Student: The target is a DUF721 domain-containing protein from Gammaproteobacteria.

Target sequence: MSFIKLKTILHSKGNDTLDSLLQRVKDIQRLQHIVMESFDRETASHIVGCNIDDGGKLIILCDSGSWQSKIRFSQETVLNHVRKKYPFVTFCEVKVSMKSMKKNVQP

Starting minibinder: SSKEEFEKILEELKEYAEESGDKELKEAYEEAKKAMEKDDDDMSIEEKAAAFEAALYIFKSNGGISHSEYKFYKKKIAKIAAAQ

This is the structural model for those sequences.
């Protein structure tokens, strides 16, 4: 990840807007690293996003329906692994990171 | 100008956030908008680029944009920052 060389940016003297965004990113990156540890290298390469919502739901985004199905078969394993660091997480939802709603333009 | 380039990116993020209704995406959009609205004296072009890249990462991680869209915008932001 290149967030314009985080080291350089950290000299920005406490910009509240930037600090808020960077903290959210840091938390997401830590989570995604942990999630990816639960899978083999090939499966992990198809995970494109991770988040935990306010209700304790782990959301895993992948790049296709076939990888969604494969990751879902391992949901219990990944949930148990994530709970070691985030014990408040209660269940997992695996979604496909689709191209935007622009695909919904139908005659 | 760099401000105009960031505004183009912001408009696309706004559309994704509005279509989704997702609170987290709306918050990330609003923070990126705040960064764009600051003068260069208050927030450097590198800081603005970092804020936009961070917002894009949040959008990608929440499903607001695809991984390919994230890579595309990330390259665009890097070019804007390098042109200073």
């Amino acid at each position: 990840m290149s967030f314009i060389k985080l080291k350089t940016i950290l000299h920005s003297k406490g910009n509240d807007t930037l600090d808020s965004l960077l903290q959210r990113v840091k938390d997401i990156q830590r989570l995604q690293h942990i999630v990816m540890e639960s899978f083999d290298r090939e499966t992990a390469s198809h995970i494109v996003g991770c988040n935990i919502d306010d209700g304790g739901k782990l959301i895993i985004l992948c790049d296709s329906g076939s990888w969604q199905s494969k990751i879902r078969f391992s949901q219990e394993t990944v949930l148990n692994h994530v709970r070691k660091k985030y014990p408040f997480v209660t269940f997992c939802e695996v979604k496909v990171s689709m191209k935007s709603m622009k695909k919904n333009v139908q005659p | 100008s760099s401000k105009e380039e960031f505004e183009k990116i912001l408009e696309e993020l706004k559309e994704y956030a509005e279509e989704s209704g997702d609170k987290e995406l709306k918050e990330a959009y609003e923070e990126a908008k705040k960064a764009m609205e600051k003068d260069d004296d208050d927030m450097s072009i590198e800081e603005k680029a970092a804020a936009f890249e961070a917002a894009l990462y949040i959008f990608k991680s929440n499903g607001g944009i695809s991984h390919s869209e994230y890579k595309f915008y990330k390259k665009k932001i890097a070019k804007i920052a390098a042109a200073q």

Tutor: All the structures and binding effects here are predicted by computation, and none is measured.

Student: After A32V, does the binder bind the target more or less avidly?

Tutor: Apparently neither; predicted binding looks unchanged. In the binder's second helix, Ala32 only grazes target Leu21, and valine does likewise, so the added bulk seems to find little to hold. The binder shifts, and its Glu53 loses a hydrogen bond to the backbone of target Phe3. The starting design remains the incumbent, the best so far and the basis for the next variant.

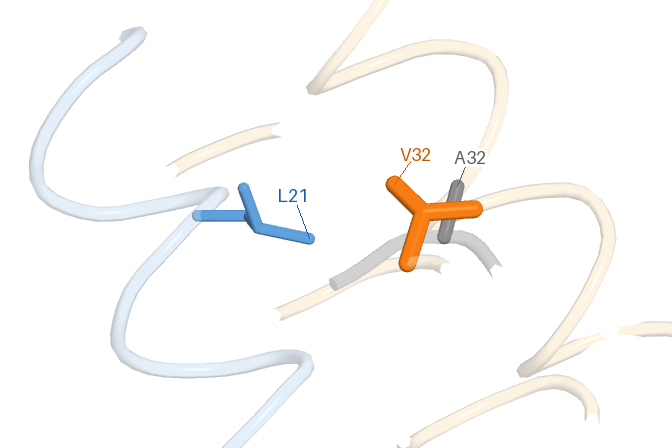
A32V beside target Leu21, with the old side chain gray, the new one orange and the target's residues blue. These views use one predicted model apiece and draw its polar contacts as dashes; the text follows the consensus of the predictions, so the two can differ.

Student: Does E47W+K60F make the binder bind better?

Tutor: No, it is predicted to bind far worse. In the binder's third helix, Trp47 rests against target Leu18, as glutamate did. Binder Phe60 lies against target Val48 but lacks lysine's hydrogen bond to that residue's backbone. The binder moves, and its Glu53 bond goes again. Bulk or lost bonds could be responsible, and neither replacement is kept.

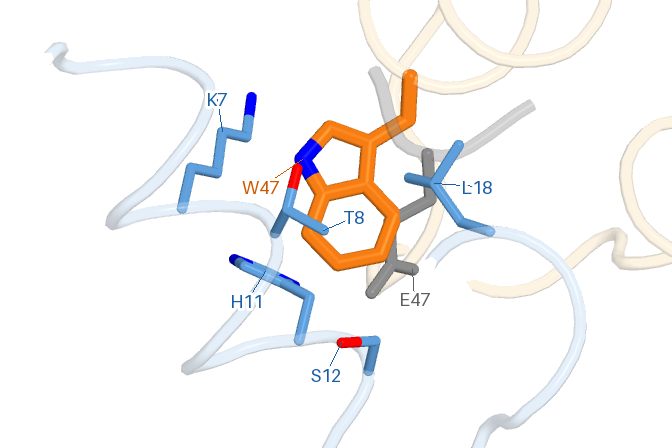
E47W with target Lys7, Thr8, His11, Ser12 and Leu18.

Student: Does Y57F+S61D reduce binding?

Tutor: No, it increases predicted binding. In the third helix, binder Phe57 keeps tyrosine's contacts with target Val25, Ile28 and Gln29 but leaves Phe3. Binder Asp61 meets target Ile28, as serine did, and adds contact with Gly49 and hydrogen bonds to Gln32 and the Cys50 backbone. The binder resettles, losing its Glu53 bond. The new hydrogen bonds plausibly help, though the two replacements cannot be judged separately. Both enter the new incumbent.

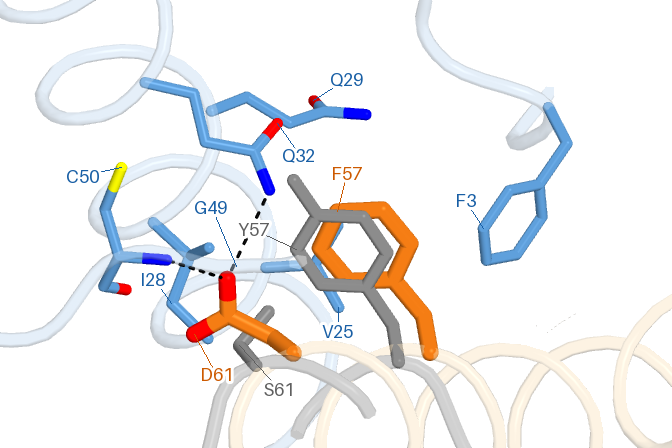
Y57F+S61D with target Phe3, Val25, Ile28, Gln29, Gln32, Gly49 and Cys50.

Student: Is E24Q+D61E expected to enhance or reduce affinity?

Tutor: It is expected to reduce it sharply. Binder Glu24, in the second helix, has a salt bridge to target Arg24; neutral glutamine instead hydrogen-bonds to target Asn51 and the Ile52 backbone. The binder's longer Glu61 still bonds to target Cys50 but loses Gln32. New salt bridges, from binder Lys23 and Glu27 to target Asp54 and Arg24 respectively, apparently fail to compensate. The incumbent stands.

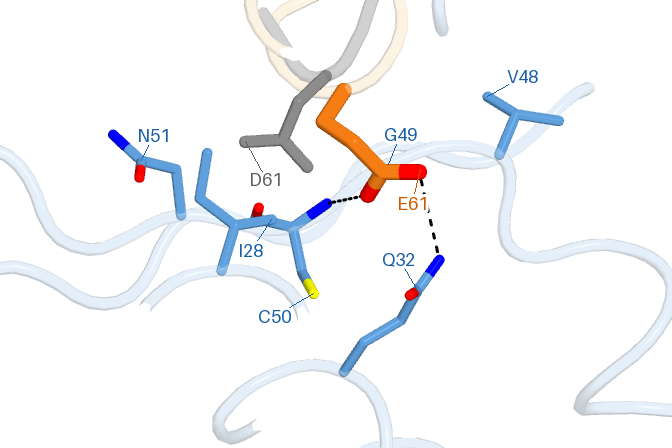
D61E with target Ile28, Gln32 and Val48 through Asn51.

Student: After M43V, is binding more or less avid?

Tutor: Less avid, the prediction suggests. Met43 reaches from a binder loop to target Leu18, whereas valine makes no lasting contact. It is probably too short to cover that hydrophobic side chain, and methionine stays.

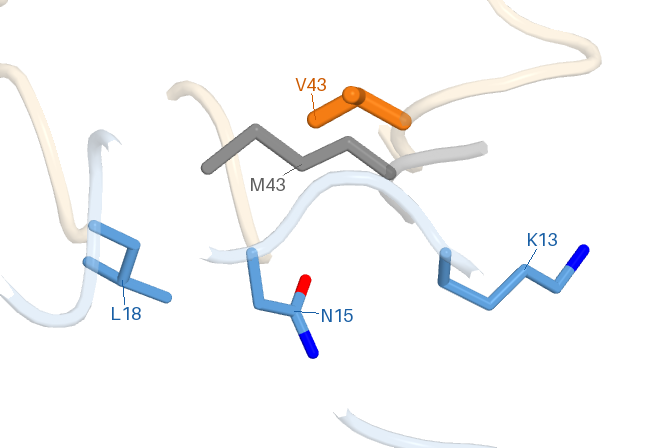
M43V with target Lys13, Asn15 and Leu18.

Student: Does A28L+D42Y improve binding?

Tutor: No, modelled binding is worse. In the second helix, binder Ala28 skims target Leu21, and leucine skims Arg24 as well. In the loop, binder Asp42 has no stable partner, while tyrosine brushes target Lys13, Gly14 and Asn15. The binder shifts and its Glu31 comes off target Leu21, so it may be trading a firm contact for glancing ones. Both replacements are dropped.

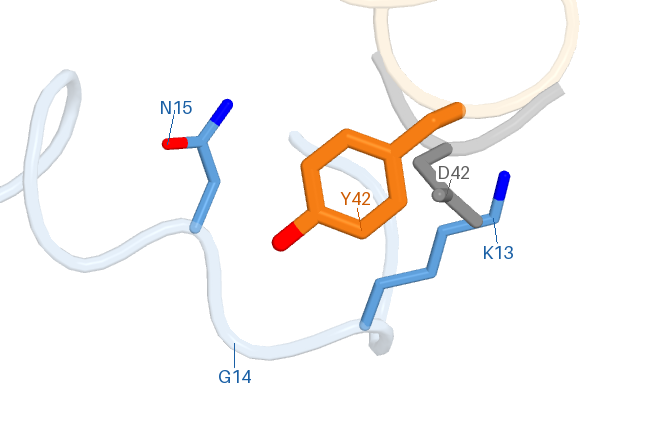
D42Y with target Lys13, Gly14 and Asn15.

Student: Does K34H+E53Y reduce binding?

Tutor: Yes, predicted binding falls steeply. Binder position 34, in the second helix, hardly reaches target Thr17 as either lysine or histidine. Position 53, in the third, holds no consistent contact before or after. The contacts do not explain this loss, and the incumbent stays.

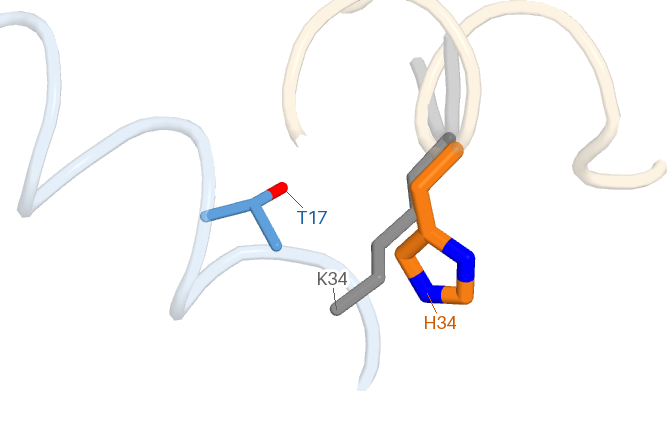
K34H beside target Thr17.

Student: Is E31H+E46R expected to be affinity-enhancing or affinity-reducing?

Tutor: It is expected to be neither. Binder Glu31, in the second helix, lies against target Thr17 and Leu21 and hydrogen-bonds to the threonine. Histidine loses the bond but keeps both neighbors and adds target Ser20, perhaps an even exchange. Binder position 46, in the third helix, engages nothing on the target with either charge. Neither replacement is adopted.

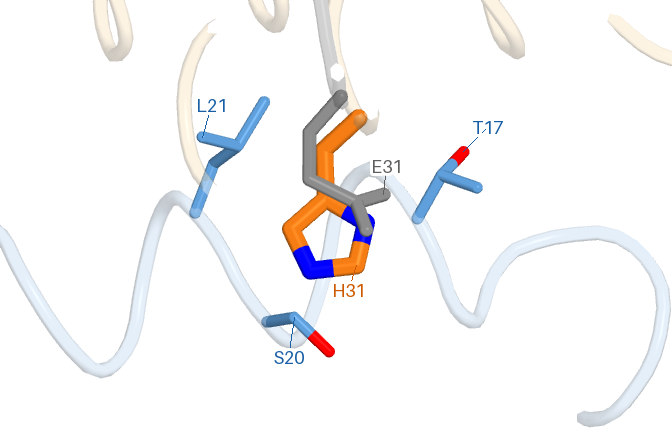
E31H with target Thr17, Ser20 and Leu21.

Student: After K34R+E46A, does the binder hold on more or less avidly?

Tutor: Apparently neither; computed binding is about the same. Binder Arg34 preserves lysine's positive charge and its faint contact with target Thr17, and binder Ala46 is as uninvolved as glutamate. Both positions seem peripheral, and the incumbent is unchanged.

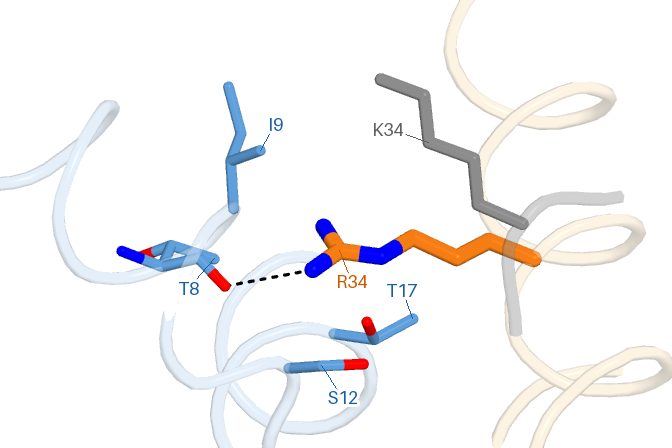
K34R with target Thr8, Ile9, Ser12 and Thr17.

Student: Does D61G make it bind better?

Tutor: No, it is predicted to bind much worse. Without a side chain, binder position 61 loses its packing against target Ile28 and its hydrogen bonds to Gln32 and Cys50. Glycine merely brushes the target's Gly49, Cys50, Asn51 and Leu61. The binder moves, and its Glu47 gains a hydrogen bond to target Asn15. This single replacement suggests that binder Asp61 is an anchor, although glycine may also loosen the helix. Aspartate is retained.

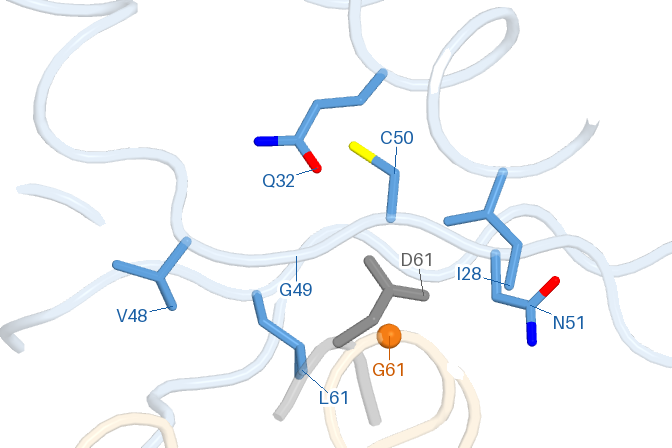
D61G with target Ile28, Gln32, Val48 through Asn51, and Leu61.

Student: Does A32Y+G64W reduce binding?

Tutor: Yes, greatly, according to the prediction. Binder Tyr32 loses alanine's light touch on target Leu21, while binder Trp64, in a loop, only grazes target Lys99, as glycine did. The binder repositions, and its Glu19 gains a salt bridge with target Lys102. The large rings may strain the fold, or the loop may need glycine's flexibility, but the contacts leave the cause open. Neither is kept.

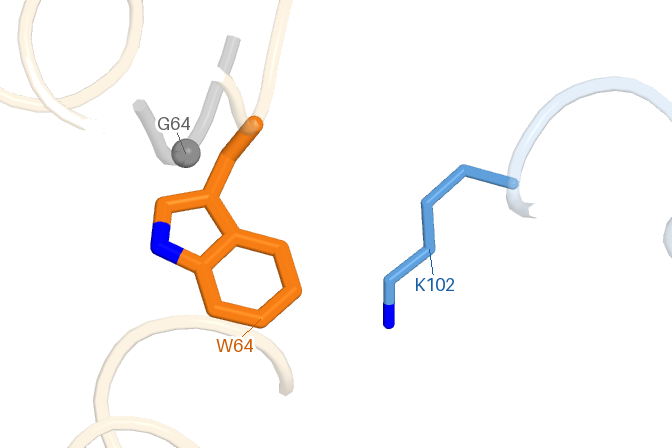
G64W with target Lys102, the old binder overlaid on the new pose.

Student: Is D61N expected to enhance or reduce affinity?

Tutor: It is expected to enhance it. Binder Asn61 has the same partners as aspartate, fitting against target Ile28 and Gly49 and hydrogen-bonding to Gln32 and the Cys50 backbone, so the contacts alone do not explain the gain. A neutral amide of similar size may be easier to bury, and it can both donate and accept hydrogen bonds. This variant, still carrying Phe57, becomes the incumbent.

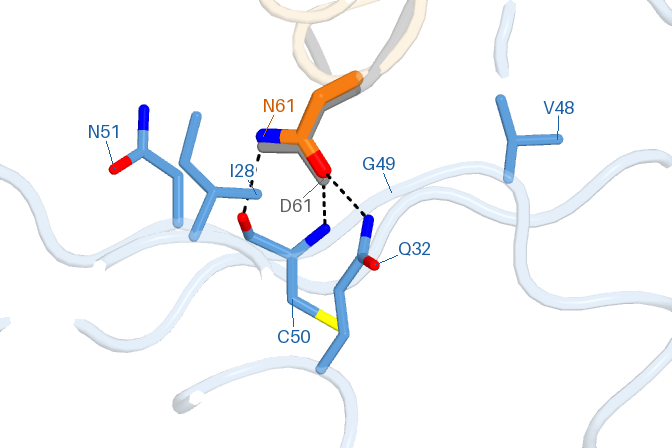
D61N with target Ile28, Gln32 and Val48 through Asn51.

Student: After E47F+I58V, is binding more or less avid?

Tutor: Far less avid, as modelled. Binder Phe47 keeps glutamate's contact with target Leu18. Further along the third helix, binder Ile58 leans on target Arg24, whereas the smaller valine only skims Leu21, Arg24, Val25 and Ile28. The binder shifts, bringing its Ala51 against target Leu18 and its Lys60 into a hydrogen bond with the target's Val48 backbone. However, the bonds from binder Glu24 to target Asn51 and binder Asn61 to target Gln32 break, which may matter more. The incumbent stays.

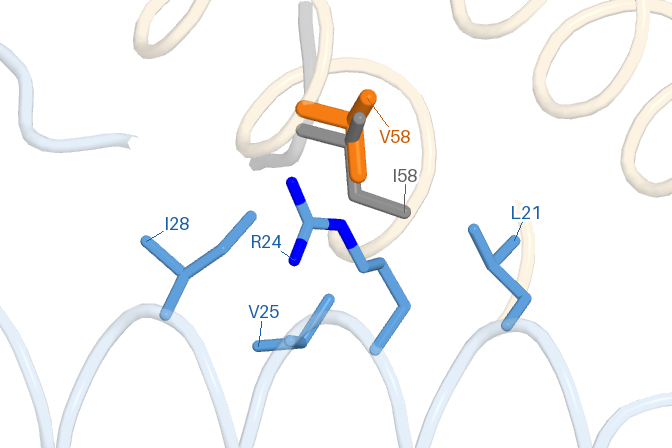
I58V with target Leu21, Arg24, Val25 and Ile28.

Student: Does E47D give better binding?

Tutor: No, predicted binding stays about the same. Binder Asp47 is shorter than glutamate but retains the charge and the contact with target Leu18, which seems sufficient. The incumbent keeps Glu47.

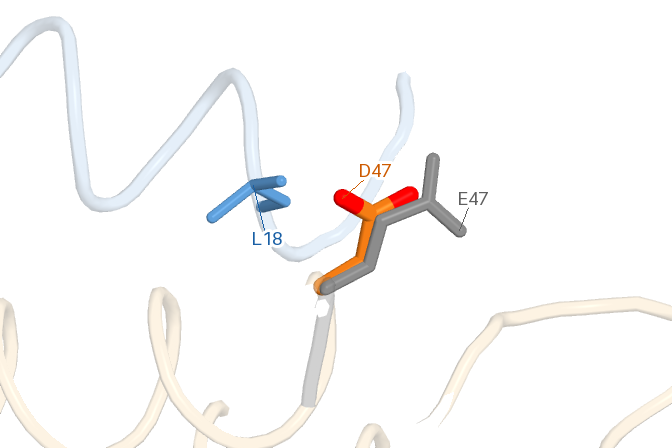
E47D beside target Leu18.

Student: Does E47F alone reduce binding?

Tutor: Yes, it reduces computed binding. Binder Phe47 touches target Asn15 as well as Leu18, and binder Lys60 bonds to the target's Val48 backbone. Yet binder Glu24, Ile58 and Asn61 lose their holds on target Asn51, Arg24 and Gln32, respectively. A ring here seems to disturb distant contacts, and it is not kept. The larger loss with E47F+I58V suggests that valine adds harm in that pairing.

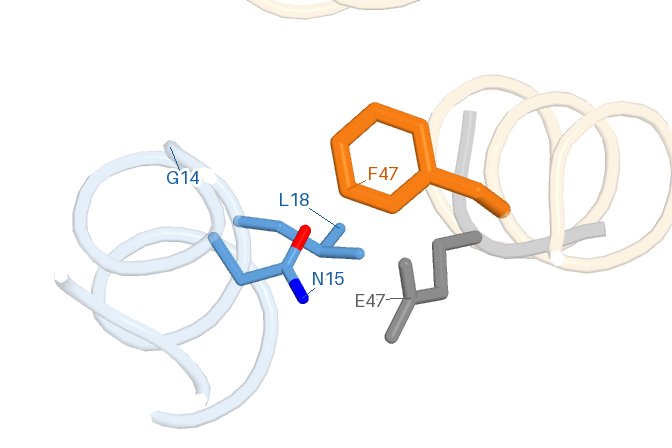
E47F with target Gly14, Asn15 and Leu18.

Student: Is F57P+N61H expected to raise or lower affinity?

Tutor: It is expected to lower it a great deal. Binder Pro57 retains target Val25 but gives up Ile28 and Gln29, and proline tends to disrupt helices. Binder His61 still meets target Ile28 and Gly49 and bonds to Gln32, but loses the Cys50 backbone bond. The binder moves, bringing its Ser66 against target Lys99. Either replacement could be costly, and both are discarded.

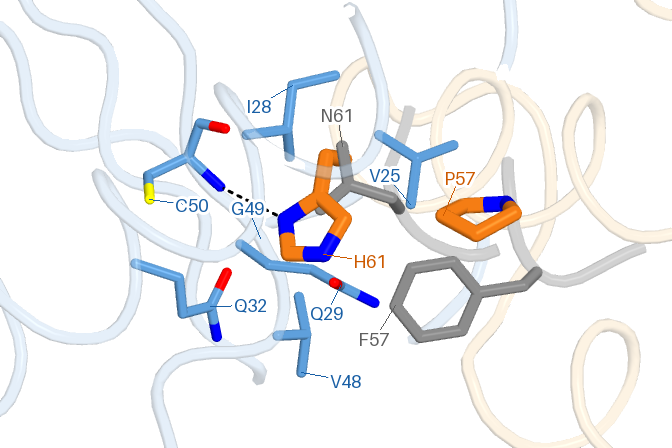
F57P+N61H with target Val25, Ile28, Gln29, Gln32 and Val48 through Cys50.

Student: After A32I, does it bind more or less avidly?

Tutor: Neither, it seems; predicted binding is level. Binder Ile32 makes no persistent contact, but alanine only brushes target Leu21, so there is probably little to lose. Alanine stays.

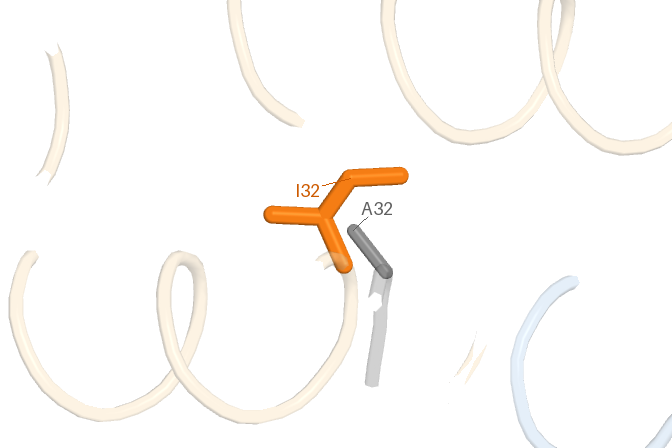
A32I, with no target residue near enough to be drawn.

Student: Does K34H+K60R make binding better?

Tutor: No, modelled binding is much the same. Binder His34 and Arg60 remain on the fringes of target Thr17 and Val48, respectively, like the lysines they replace. Binder Glu47 gains a hydrogen bond to target Asn15, but the incumbent stands. Tolerance of His34 here points toward Tyr53 as the trouble in K34H+E53Y, without proving it.

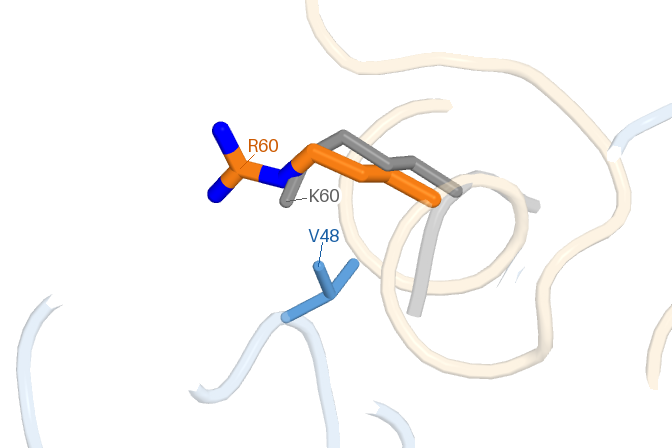
K60R beside target Val48.

Student: Does A32K+K60L reduce binding?

Tutor: Yes, the predicted reduction is large. Binder positions 32 and 60 graze target Leu21 and Val48, respectively, both before and after, although the binder shifts. Those contacts offer no explanation. Placing a charge near the target's leucine or removing one from binder position 60 might be unfavorable. Neither replacement is carried forward.

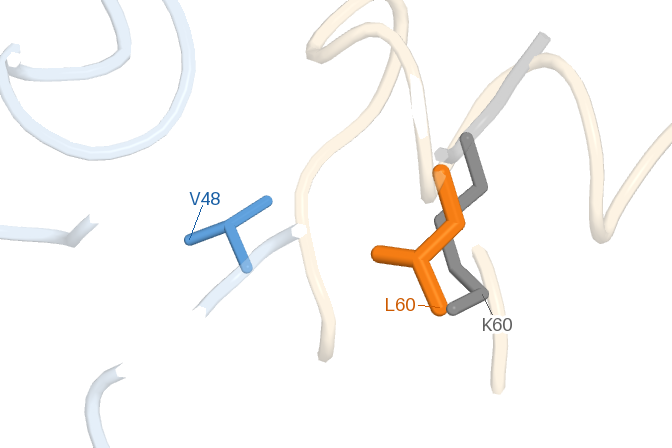
K60L beside target Val48.

Student: Which design is best overall?

Tutor: The incumbent, which amounts to Y57F+S61N. It is predicted to bind better than the start, and its interface is modelled with confidence.

Final sequence: SSKEEFEKILEELKEYAEESGDKELKEAYEEAKKAMEKDDDDMSIEEKAAAFEAALFIFKNNGGISHSEYKFYKKKIAKIAAAQ

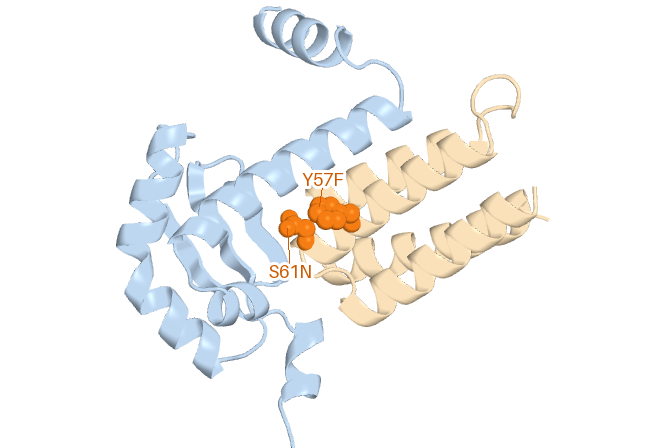
The whole final complex, with the target pale blue, the binder pale orange and the Y57F+S61N side chains as orange spheres.

Student: So what does this target want from a binder?

Tutor: The predictions favor hydrophobic packing along its helical surface, secured by hydrogen bonds toward its strands. On the binder's third helix, small Ala54 meets target Leu21, aromatic Phe57 covers target Val25, Ile28 and Gln29, and Ile58 rests on target Arg24. The clearest preference is at binder position 61, for a compact polar side chain reaching both target Gln32 and the Cys50 backbone. Asparagine does better there than aspartate, and glycine far worse.

Around that core, binder Glu24 pairs with target Arg24 and joins binder Asn62 in bonding to target Asn51, while binder Glu31 engages target Thr17 and Leu21. Near target Leu18, the predictions favor long methionine over valine at binder position 43, and either acidic residue over an aromatic ring at 47.

They also caution against the binder replacements that put proline at 57, valine at 58, larger side chains at 61 or hydrophobic ones at 60, although that evidence comes only from paired changes. Modest replacements at binder positions 32, 34 and 46 can be tolerated, but bring no predicted gain.